Much of this site on Ribonuclease P protein component 3, from a Candidatus Bathyarchaeota archaeon, is helical surface on which acidic and basic side chains lie close together, interspersed with a few nonpolar ones. A binder must cover that surface without stranding polar groups or bringing like charges together. The binder here was a 125-residue nanobody. All structures and binding outcomes were computational estimates, and none was measured.

Target sequence: MKRLFVDLHLCPPMNQIEKVRSLVEKSAELGYNAVGLTLPIKMKKENIDIIRKICEDLGLDFVTRIDLAPKRAKELLNILKRIRRKFEVIAVQCNTKEVAIQAAKDRRVDLLLFSLNNPKRHFFSASEASLASEKNSALEINLAPLLYLGGAARIRLMKILRRDVLIARKFGVPIVLSSGCDSPHLLRKPEDYAFLAYLIGLDPYVARESLSSNPMEIIKRNRKKLSPNYVCPGVYIVKRGEDC

Starting nanobody: QVQLQESGGGLVQPGGSLRLSCAASGFTVSDRSTGWFRQAPGKEREFVAASRAETGITNYADSVKGRFTISTDNAKNTVYLQMNSLNSGDTAVYYCAARKNGFFTSSAPEAYAYWGQGTQVTVSS

Co-folded model of the target and the binder:
């Protein structure tokens, strides 16, 4: 059975359609079956439909994603109330300890992202891992920085990521690997990203899960929740009425 | 309390088939990710298969892919492992496992909170 591969974190400038096209074309060429593109909080449905058509013509499943970077936990809660049903995947950049704890314990958050620039502001710890494992959010690791950083900066990044992988393993936190880039030159085949993941401590099976079944679980569970026939977990309407 | 009980192990000839069952109590199998692991004498416990019934996601170890099938029967609250084309490398104690709260399948034994007692599978001529 052929494994399906996913890159949930393509970050092209969404107002430059040819850059969007170039990035998704490269993803399809490299063997990905689904791609997540980070959308602005407000985007016309017409523009989303154009991107969906580009992806469909390439045989790609287009996943709508938003990245949130709240400064306070209350801000996160307010945003989630307004937008949870508007995007298939919600990622939170955890730039404060308060946000990291709130995001890790909130069932509406799919992906947790942590700062890789400053170890003192890297808030993934046992506390966040324990919460995430209970609330079914995943630690997302962008791999493009391993490709464009060099020297001491790359070494520091690898040390941070190796620590994160160990914590995630200890607490059973699922990992999602993604590119996190805006340039086709930083995209790699799933197997090449799995090799980078091996270098930061993921065994080969976990690396493949992080590129396939883990992001697919998020997509499938959220599409069920967003389905017009969806009522609650395990309950579906057989026929949808207009006033449902 | 959560309990998992494996059954269906035994002696089988190479090329044969066997179906393992894992009866679950204290939780609904469709609500959690479940998996099968195995341990041969003198070796570390290794991943065999995992599934998330609600989403249909499955993962298999490379050594068993195409030969083994994990499935569930929600009415019986039971997880199955259908093992075909068995060879001597499949001889092991097979364990059923379940995650406490996680929806994600995992090949890592650390992700699983509940384990069965194991059932012996022996493949010999």
């Amino acid at each position: 059975m052929k494994r399906l591969f996913v890159d949930l974190h393509l970050c092209p400038p969404m107002n430059q359609i040819e850059k969007v096209r170039s990035l998704v074309e490269k993803s399809a060429e490299l063997g990905y079956n689904a791609v997540g593109l980070t959308l602005p909080i407000k985007m016309k449905k017409e523009n989303i439909d154009i991107i969906r058509k580009i992806c469909e013509d390439l045989g790609l499943d287009f996943v709508t994603r938003i990245d949130l970077a709240p400064k306070r936990a209350k801000e996160l809660l307010n945003i989630l109330k307004r937008i949870r049903r508007k995007f298939e995947v919600i990622a939170v950049q955890c730039n404060t300890k308060e946000v990291a704890i709130q995001a890790a314990k909130d069932r509406r958050v799919d992906l947790l992202l942590f700062s890789l620039n400053n170890p003192k502001r890297h808030f993934f710890s046992a506390s966040e891992a324990s919460l995430a494992s209970e609330k079914n959010s995943a630690l997302e690791i962008n791999l493009a920085p391993l490709l464009y950083l060099g020297g001491a900066a790359r070494i520091r990044l690898m040390k941070i990521l190796r620590r994160d992988v160990l914590i995630a393993r200890k607490f059973g936190v699922p990992i999602v690997l993604s590119s996190g880039c805006d340039s086709p030159h930083l995209l790699r085949k799933p197997e090449d990203y799995a090799f980078l993941a091996y270098l930061i401590g993921l065994d080969p099976y976990v690396a493949r899960e992080s590129l396939s079944s883990n992001p697919m679980e998020i997509i499938k569970r959220n599409r069920k929740k967003l389905s017009p026939n969806y009522v609650c977990p395990g309950v579906y309407i057989v026929k949808r009425g207009e006033d449902c | 309390q959560v309990q998992l009980q494996e059954s269906g192990g035994g002696l089988v000839q190479p090329g044969g088939s066997l179906r393992l069952s894992c009866a679950a109590s204290g939780f609904t199998v469709s609500d959690r990710s479940t998996g099968w692991f195995r341990q041969a004498p003198g070796k570390e416990r290794e991943f065999v298969a995992a599934s998330r019934a609600e989403t249909g996601i499955t993962n298999y170890a490379d050594s068993v892919k195409g030969r083994f099938t994990i499935s569930t029967d929600n009415a019986k609250n039971t997880v199955y492992l259908q093992m075909n084309s068995l060879n001597s490398g499949d001889t092991a104690v097979y364990y059923c496992a379940a995650r406490k709260n996680g929806f994600f399948t995992s090949s890592a034994p650390e992700a699983y909170a509940y384990w069965g007692q194991g059932t012996q599978v022996t493949v010999s001529s």

Residues were numbered sequentially along each chain, not by an antibody scheme. At the start, the nanobody's CDR2 lay against the target helix bearing Glu217 and Lys220, its CDR3 reached from target Asn136 to Glu209, and its framework met target Tyr205 and Arg208.

## Variant 1: Thr105Val/Ala108Leu

Predicted binding after Thr105Val/Ala108Leu, both in CDR3, was stronger. Val105, like the threonine, only grazed target Glu209, Ser213 and Asn214. Ala108 had made no persistent contact, whereas Leu108 packed against target Arg169 and Val206, although binder Glu110 left Arg169 and binder Asn59 lost its hydrogen bond to target Arg3. Leucine suits a valine and the aliphatic stem of an arginine, which plausibly explained the gain, but neither substitution was tested alone. Both were carried forward.

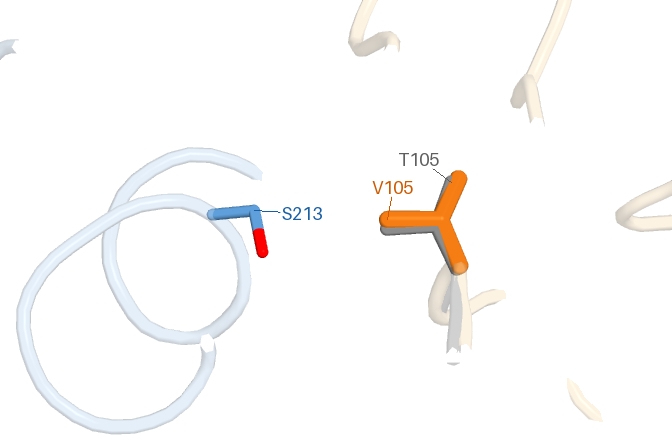
Thr105Val near target Ser213, with the old side chain in gray, the new one in orange and target residues in blue. The close-ups each come from a single predicted structure, whose polar contacts are dashed; the text follows the consensus of the predictions, so the two can differ.

## Variant 2: Glu54Arg

Introducing Glu54Arg in CDR2 gave a large decline in predicted binding. Glu54 had formed a salt bridge with target Lys224, and the variant could not be placed reliably on the target. The charge reversal presumably turned attraction into repulsion. The glutamate was retained.

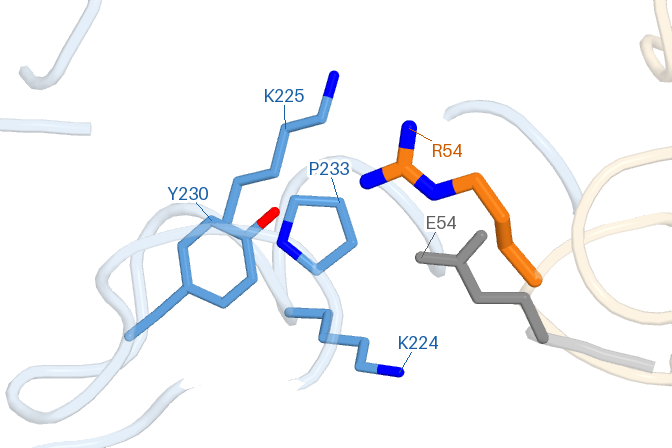
Glu54Arg overlaid on the earlier design's pose, with target Lys224, Lys225, Tyr230 and Pro233.

## Variant 3: Arg52Ser

Computationally, the binder carrying Arg52Ser in CDR2 bound favorably compared with the running best. The arginine's salt bridge to target Glu217 became a hydrogen bond from serine. Binder Glu110 regained its packing on target Arg169, while binder Phe103 stopped packing on target Asn136. A compact hydroxyl may have satisfied Glu217 with less crowding than a long, flexible arginine. Ser52 was carried forward.

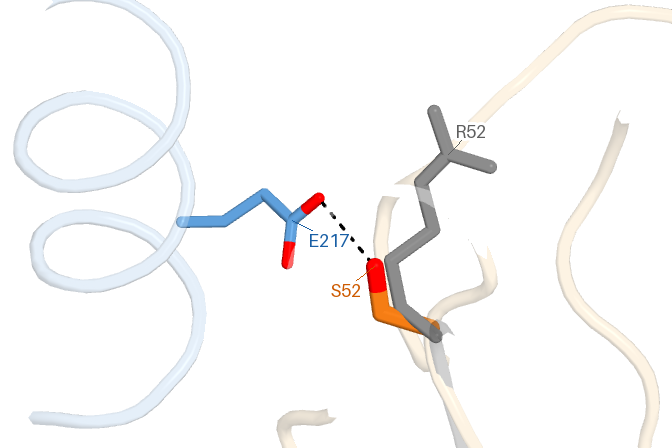
Arg52Ser beside target Glu217.

## Variant 4: Asn59His/Leu108Glu

With Asn59His in CDR2 and Leu108Glu in CDR3, modelled binding suffered greatly. Asn59 had hydrogen-bonded to target Ser213, whereas His59 bonded to target Arg3 and Glu209. Glu108 still packed on target Arg169 and Val206 and added a salt bridge to Arg169, but it lay near the like charge of target Asp203. Packing of binder Ile57 on target Ser213 and binder Glu110 on Arg169 disappeared. A carboxylate beside valine and aspartate may have been costly, though the histidine could also have been responsible. Neither was kept.

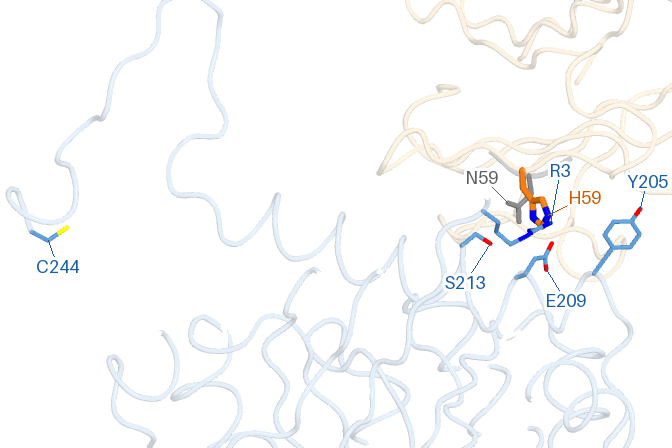
Asn59His among target Arg3, Tyr205, Glu209 and Ser213.

## Variant 5: Glu110Gly

Binding after Glu110Gly in CDR3 was predicted to be weaker. Glu110 had packed on target Arg169 and formed a salt bridge with it, and glycine made no lasting contact. Loss of the charge pair, perhaps with added loop flexibility, was the likely cost. Glu110 stayed.

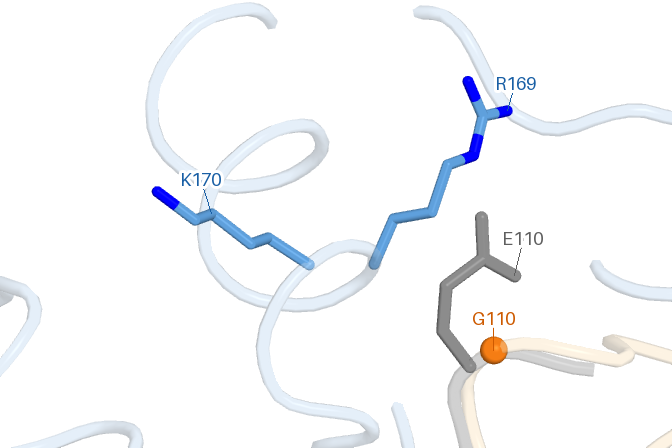
Glu110Gly near target Arg169 and Lys170.

## Variant 6: Ser52Gly/Gly56Ser

Introducing Ser52Gly/Gly56Ser in CDR2 produced a steep fall in computed binding. Position 52 lost its hydrogen bond to target Glu217, and position 56 engaged the target as neither glycine nor serine. Binder Phe103 resumed packing on target Asn136. The missing hydroxyl offered one explanation, but replacing Gly56 might also have strained the loop. Both substitutions were discarded.

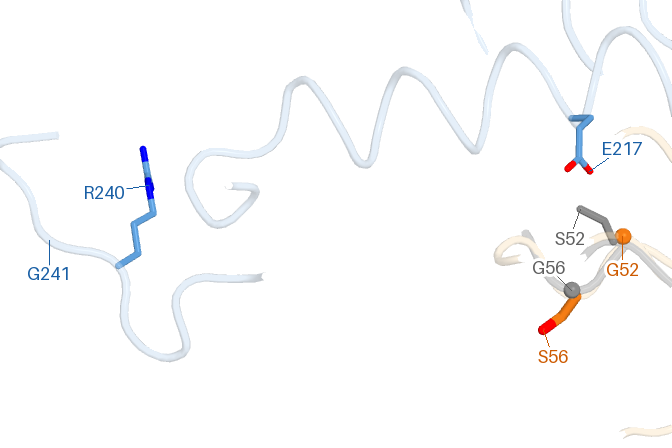
Ser52Gly/Gly56Ser with target Glu217, Arg240 and Gly241.

## Variant 7: Arg99Thr

In the calculations, the binder carrying Arg99Thr in CDR3 bound very unfavorably compared with the running best. Arg99 had hydrogen-bonded to the backbone of target Gly172, and no dependable pose emerged with threonine. The short side chain probably could not reach that loop. Arg99 was retained.

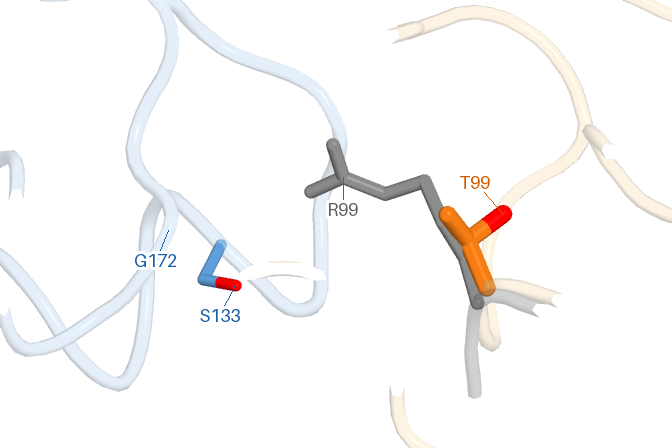
Arg99Thr superimposed on the earlier design's pose, with target Ser133 and Gly172.

## Variant 8: Thr58His

As for Thr58His in CDR2, predicted binding was essentially unaffected. Neither side chain maintained contact with the target, consistent with a position that contributed little to the interface. The running best was unchanged.

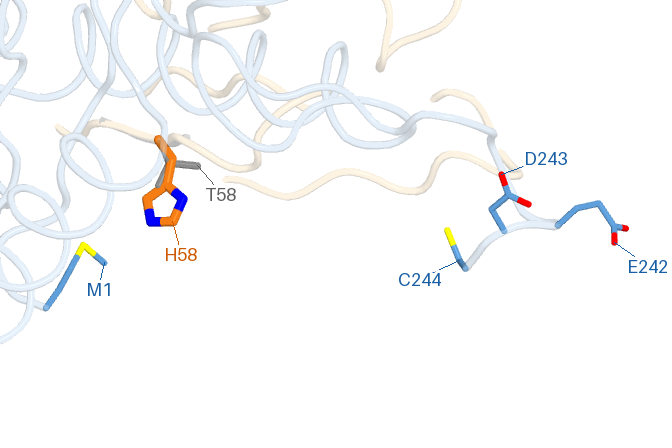
Thr58His with target Met1, Glu242, Asp243 and Cys244.

## Variant 9: Arg99Leu

Expected binding after Arg99Leu was weaker. Leucine gave up the hydrogen bond to target Gly172 and found no replacement contact. Binder Glu110 also left target Arg169, and binder Glu54 approached the like charge of target Glu217. Together with the threonine result, this suggested that position 99 needed both length and a hydrogen-bond donor. Leucine was not adopted.

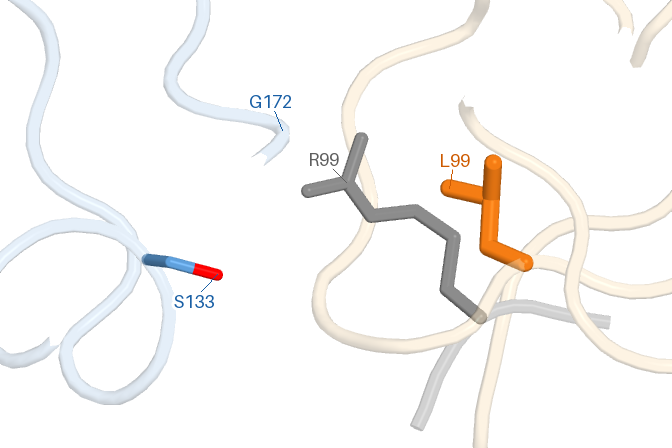
Arg99Leu near target Ser133 and Gly172.

## Variant 10: Thr55Asp

Introducing Thr55Asp in CDR2 lowered predicted binding. Thr55 had hydrogen-bonded to target Glu217 and packed on Glu217, Lys220 and Arg221. Asp55 formed a salt bridge with target Lys224 and a backbone hydrogen bond to Lys220, but packed only on Glu217, whose charge it shared. Replacing a donor with a carboxylate there apparently cost more than the salt bridge returned. Thr55 remained.

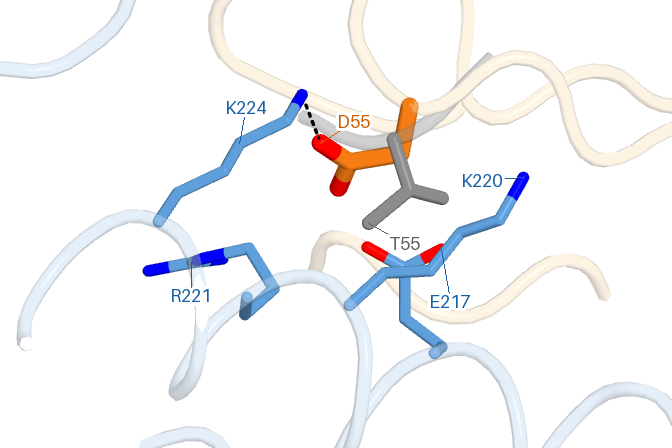
Thr55Asp among target Glu217, Lys220, Arg221 and Lys224.

## Variant 11: Phe103Gly

Computationally, the binder carrying Phe103Gly in CDR3 bound better than the running best. Phe103 had made a backbone hydrogen bond to target Asn136, whereas glycine only brushed Asn136 and Glu217. Binder Asn101 gained hydrogen bonds to Asn136 and to the backbone of target Ser133, although binder Glu54 came close to Glu217. Removing a bulky ring may have let the loop settle against this polar patch. Gly103 was carried forward.

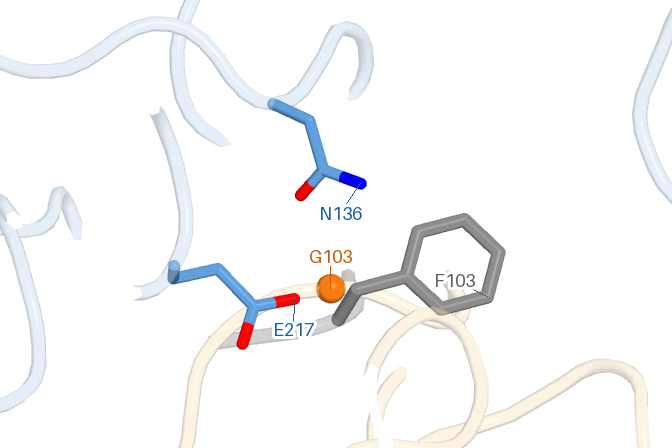
Phe103Gly beside target Asn136 and Glu217.

## Variant 12: Ile57Thr/Ser106Arg

With Ile57Thr in CDR2 and Ser106Arg in CDR3, modelled binding suffered. Ile57 had packed on target Met216, Glu217 and Lys220, and threonine instead hydrogen-bonded to the latter two. Ser106 had scarcely touched target Glu209, while Arg106 formed a salt bridge with it, packed on target Pro174 and bonded to the backbone of target Gly172. Binder Arg99 lost its own bond to Gly172, and binder Glu54 moved away from Glu217. Lost nonpolar packing or competition between the arginines could have outweighed the new polar contacts. Neither substitution was kept.

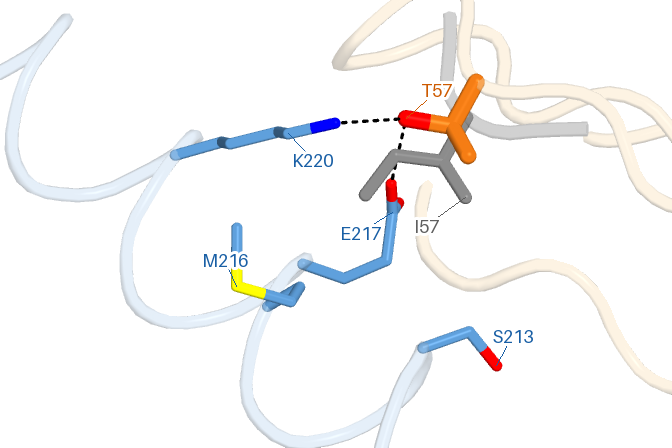
Ile57Thr among target Ser213, Met216, Glu217 and Lys220.

## Variant 13: Gly102Leu/Ser106His

Predicted binding after Gly102Leu/Ser106His in CDR3 was about the same. Both positions made only glancing contacts before and after, Leu102 with target Asn136 and His106 with target Gly172, Val173, Val206 and Glu209. Binder Leu108 gained packing on target Asp203 as binder Glu110 lost it on Arg169. The added bulk appeared to be tolerated without benefit, and the running best stood.

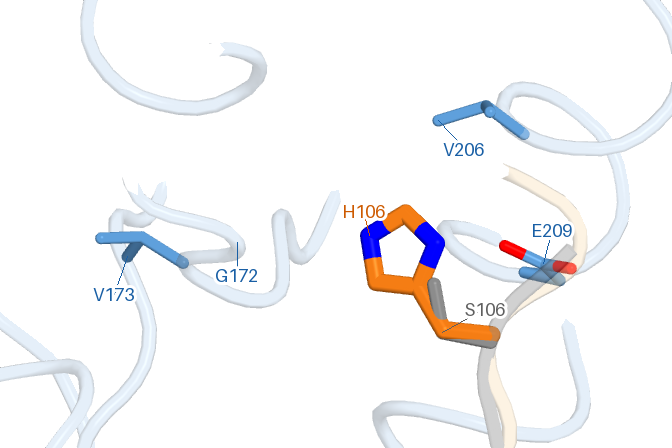
Ser106His near target Gly172, Val173, Val206 and Glu209.

## Variant 14: Thr55Asp

Introducing Thr55Asp, now alongside Gly103, caused a large decline in computed binding. Thr55 had hydrogen-bonded to target Glu217 and Lys220 and packed on these and Arg221, but the variant yielded no trustworthy pose. Repulsion from Glu217 was again a plausible cause, though the contacts did not establish why the penalty was greater here. Threonine was retained.

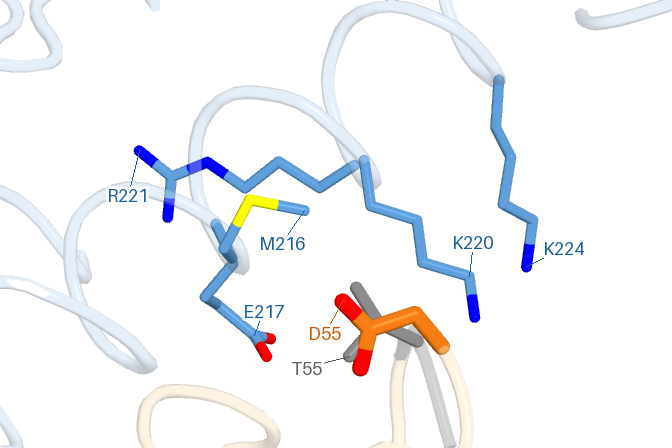
Thr55Asp laid onto the earlier design's pose, with target Glu217, Lys220, Arg221 and Lys224.

## Variant 15: Ser107Pro

The binder carrying Ser107Pro in CDR3 was predicted to bind less well than the running best. Ser107 had packed on target Tyr205 and hydrogen-bonded to target Glu209 through both backbone and side chain. Proline packed on both residues but, lacking an amide hydrogen and a hydroxyl, could donate neither bond, which probably explained the decline. Binder Asp62 also lost its hold on Tyr205, while binder Asn59 and Lys65 gained bonds to target Glu209 and Met1, respectively. Ser107 stayed.

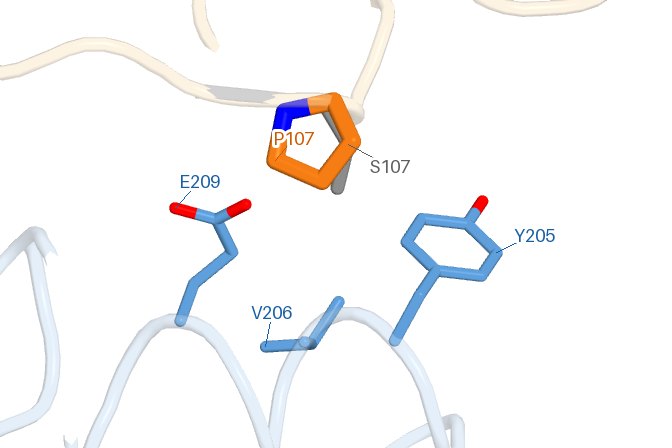
Ser107Pro beside target Tyr205, Val206 and Glu209.

## Variant 16: Gly103Ser

As for Gly103Ser, modelled binding was largely unaffected. Where glycine had made only light contact, serine hydrogen-bonded to target Asn136 and Glu217. Binder Asn101, however, lost its contacts with target Ser133 and Asn136 and packed on Glu134 instead. One polar network seemed to replace another, suggesting that small size mattered more here than any particular bond. Gly103 was retained.

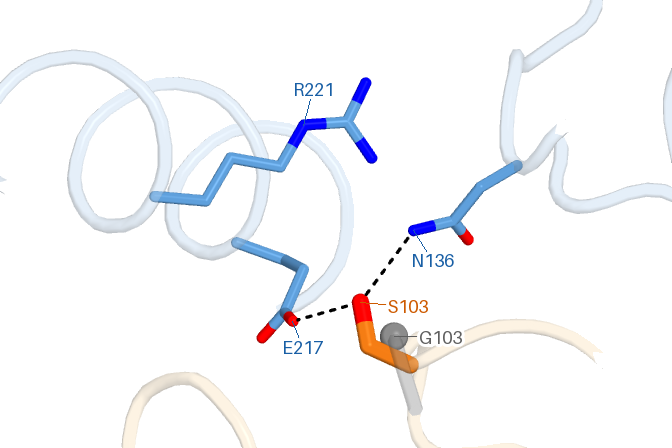
Gly103Ser with target Asn136, Glu217 and Arg221.

## Final design and requirements of the site

The best design overall was variant 11, carrying Arg52Ser/Phe103Gly/Thr105Val/Ala108Leu. Its interface was modelled with confidence, and its predicted binding was far better than that of the starting nanobody.

Final sequence: QVQLQESGGGLVQPGGSLRLSCAASGFTVSDRSTGWFRQAPGKEREFVAASSAETGITNYADSVKGRFTISTDNAKNTVYLQMNSLNSGDTAVYYCAARKNGGFVSSLPEAYAYWGQGTQVTVSS

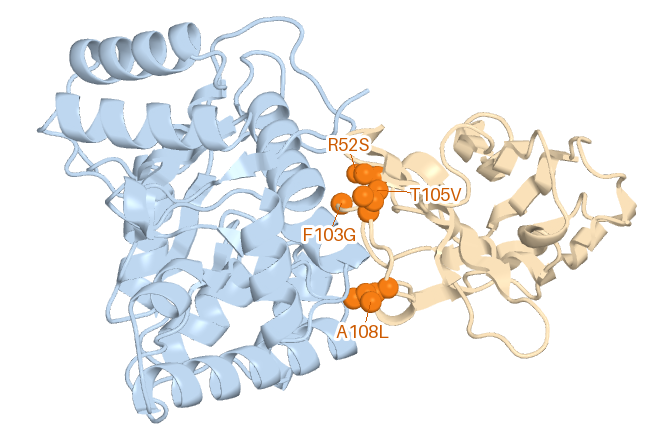
The final complex, with the target in pale blue, the binder in pale orange and side chains that differ from the start as orange spheres.

The predictions favored small, neutral hydrogen-bond donors around target Glu217, supplied by binder Ser52 and Thr55, and an unconstrained donor for target Glu209, supplied by Ser107. They also favored a long donor at binder position 99 for the backbone of target Gly172, acids at 54 and 110 near target Lys224 and Arg169, and glycine or serine at 103. Nonpolar packing came from binder Ile57 at target Met216 and Leu108 at target Val206, although these were varied only in pairs. Binder Phe104, against target Pro174 and Ile218, and Asp62, at target Tyr205 and Arg208, also supported the interface but were never varied.

The predictions disfavored a positive charge at binder position 54, an acid at 55, threonine or leucine at 99, phenylalanine at 103, proline at 107 and glycine at 110. A new salt bridge was not sufficient for better predicted binding, particularly where it also brought like charges together or displaced an existing hydrogen bond.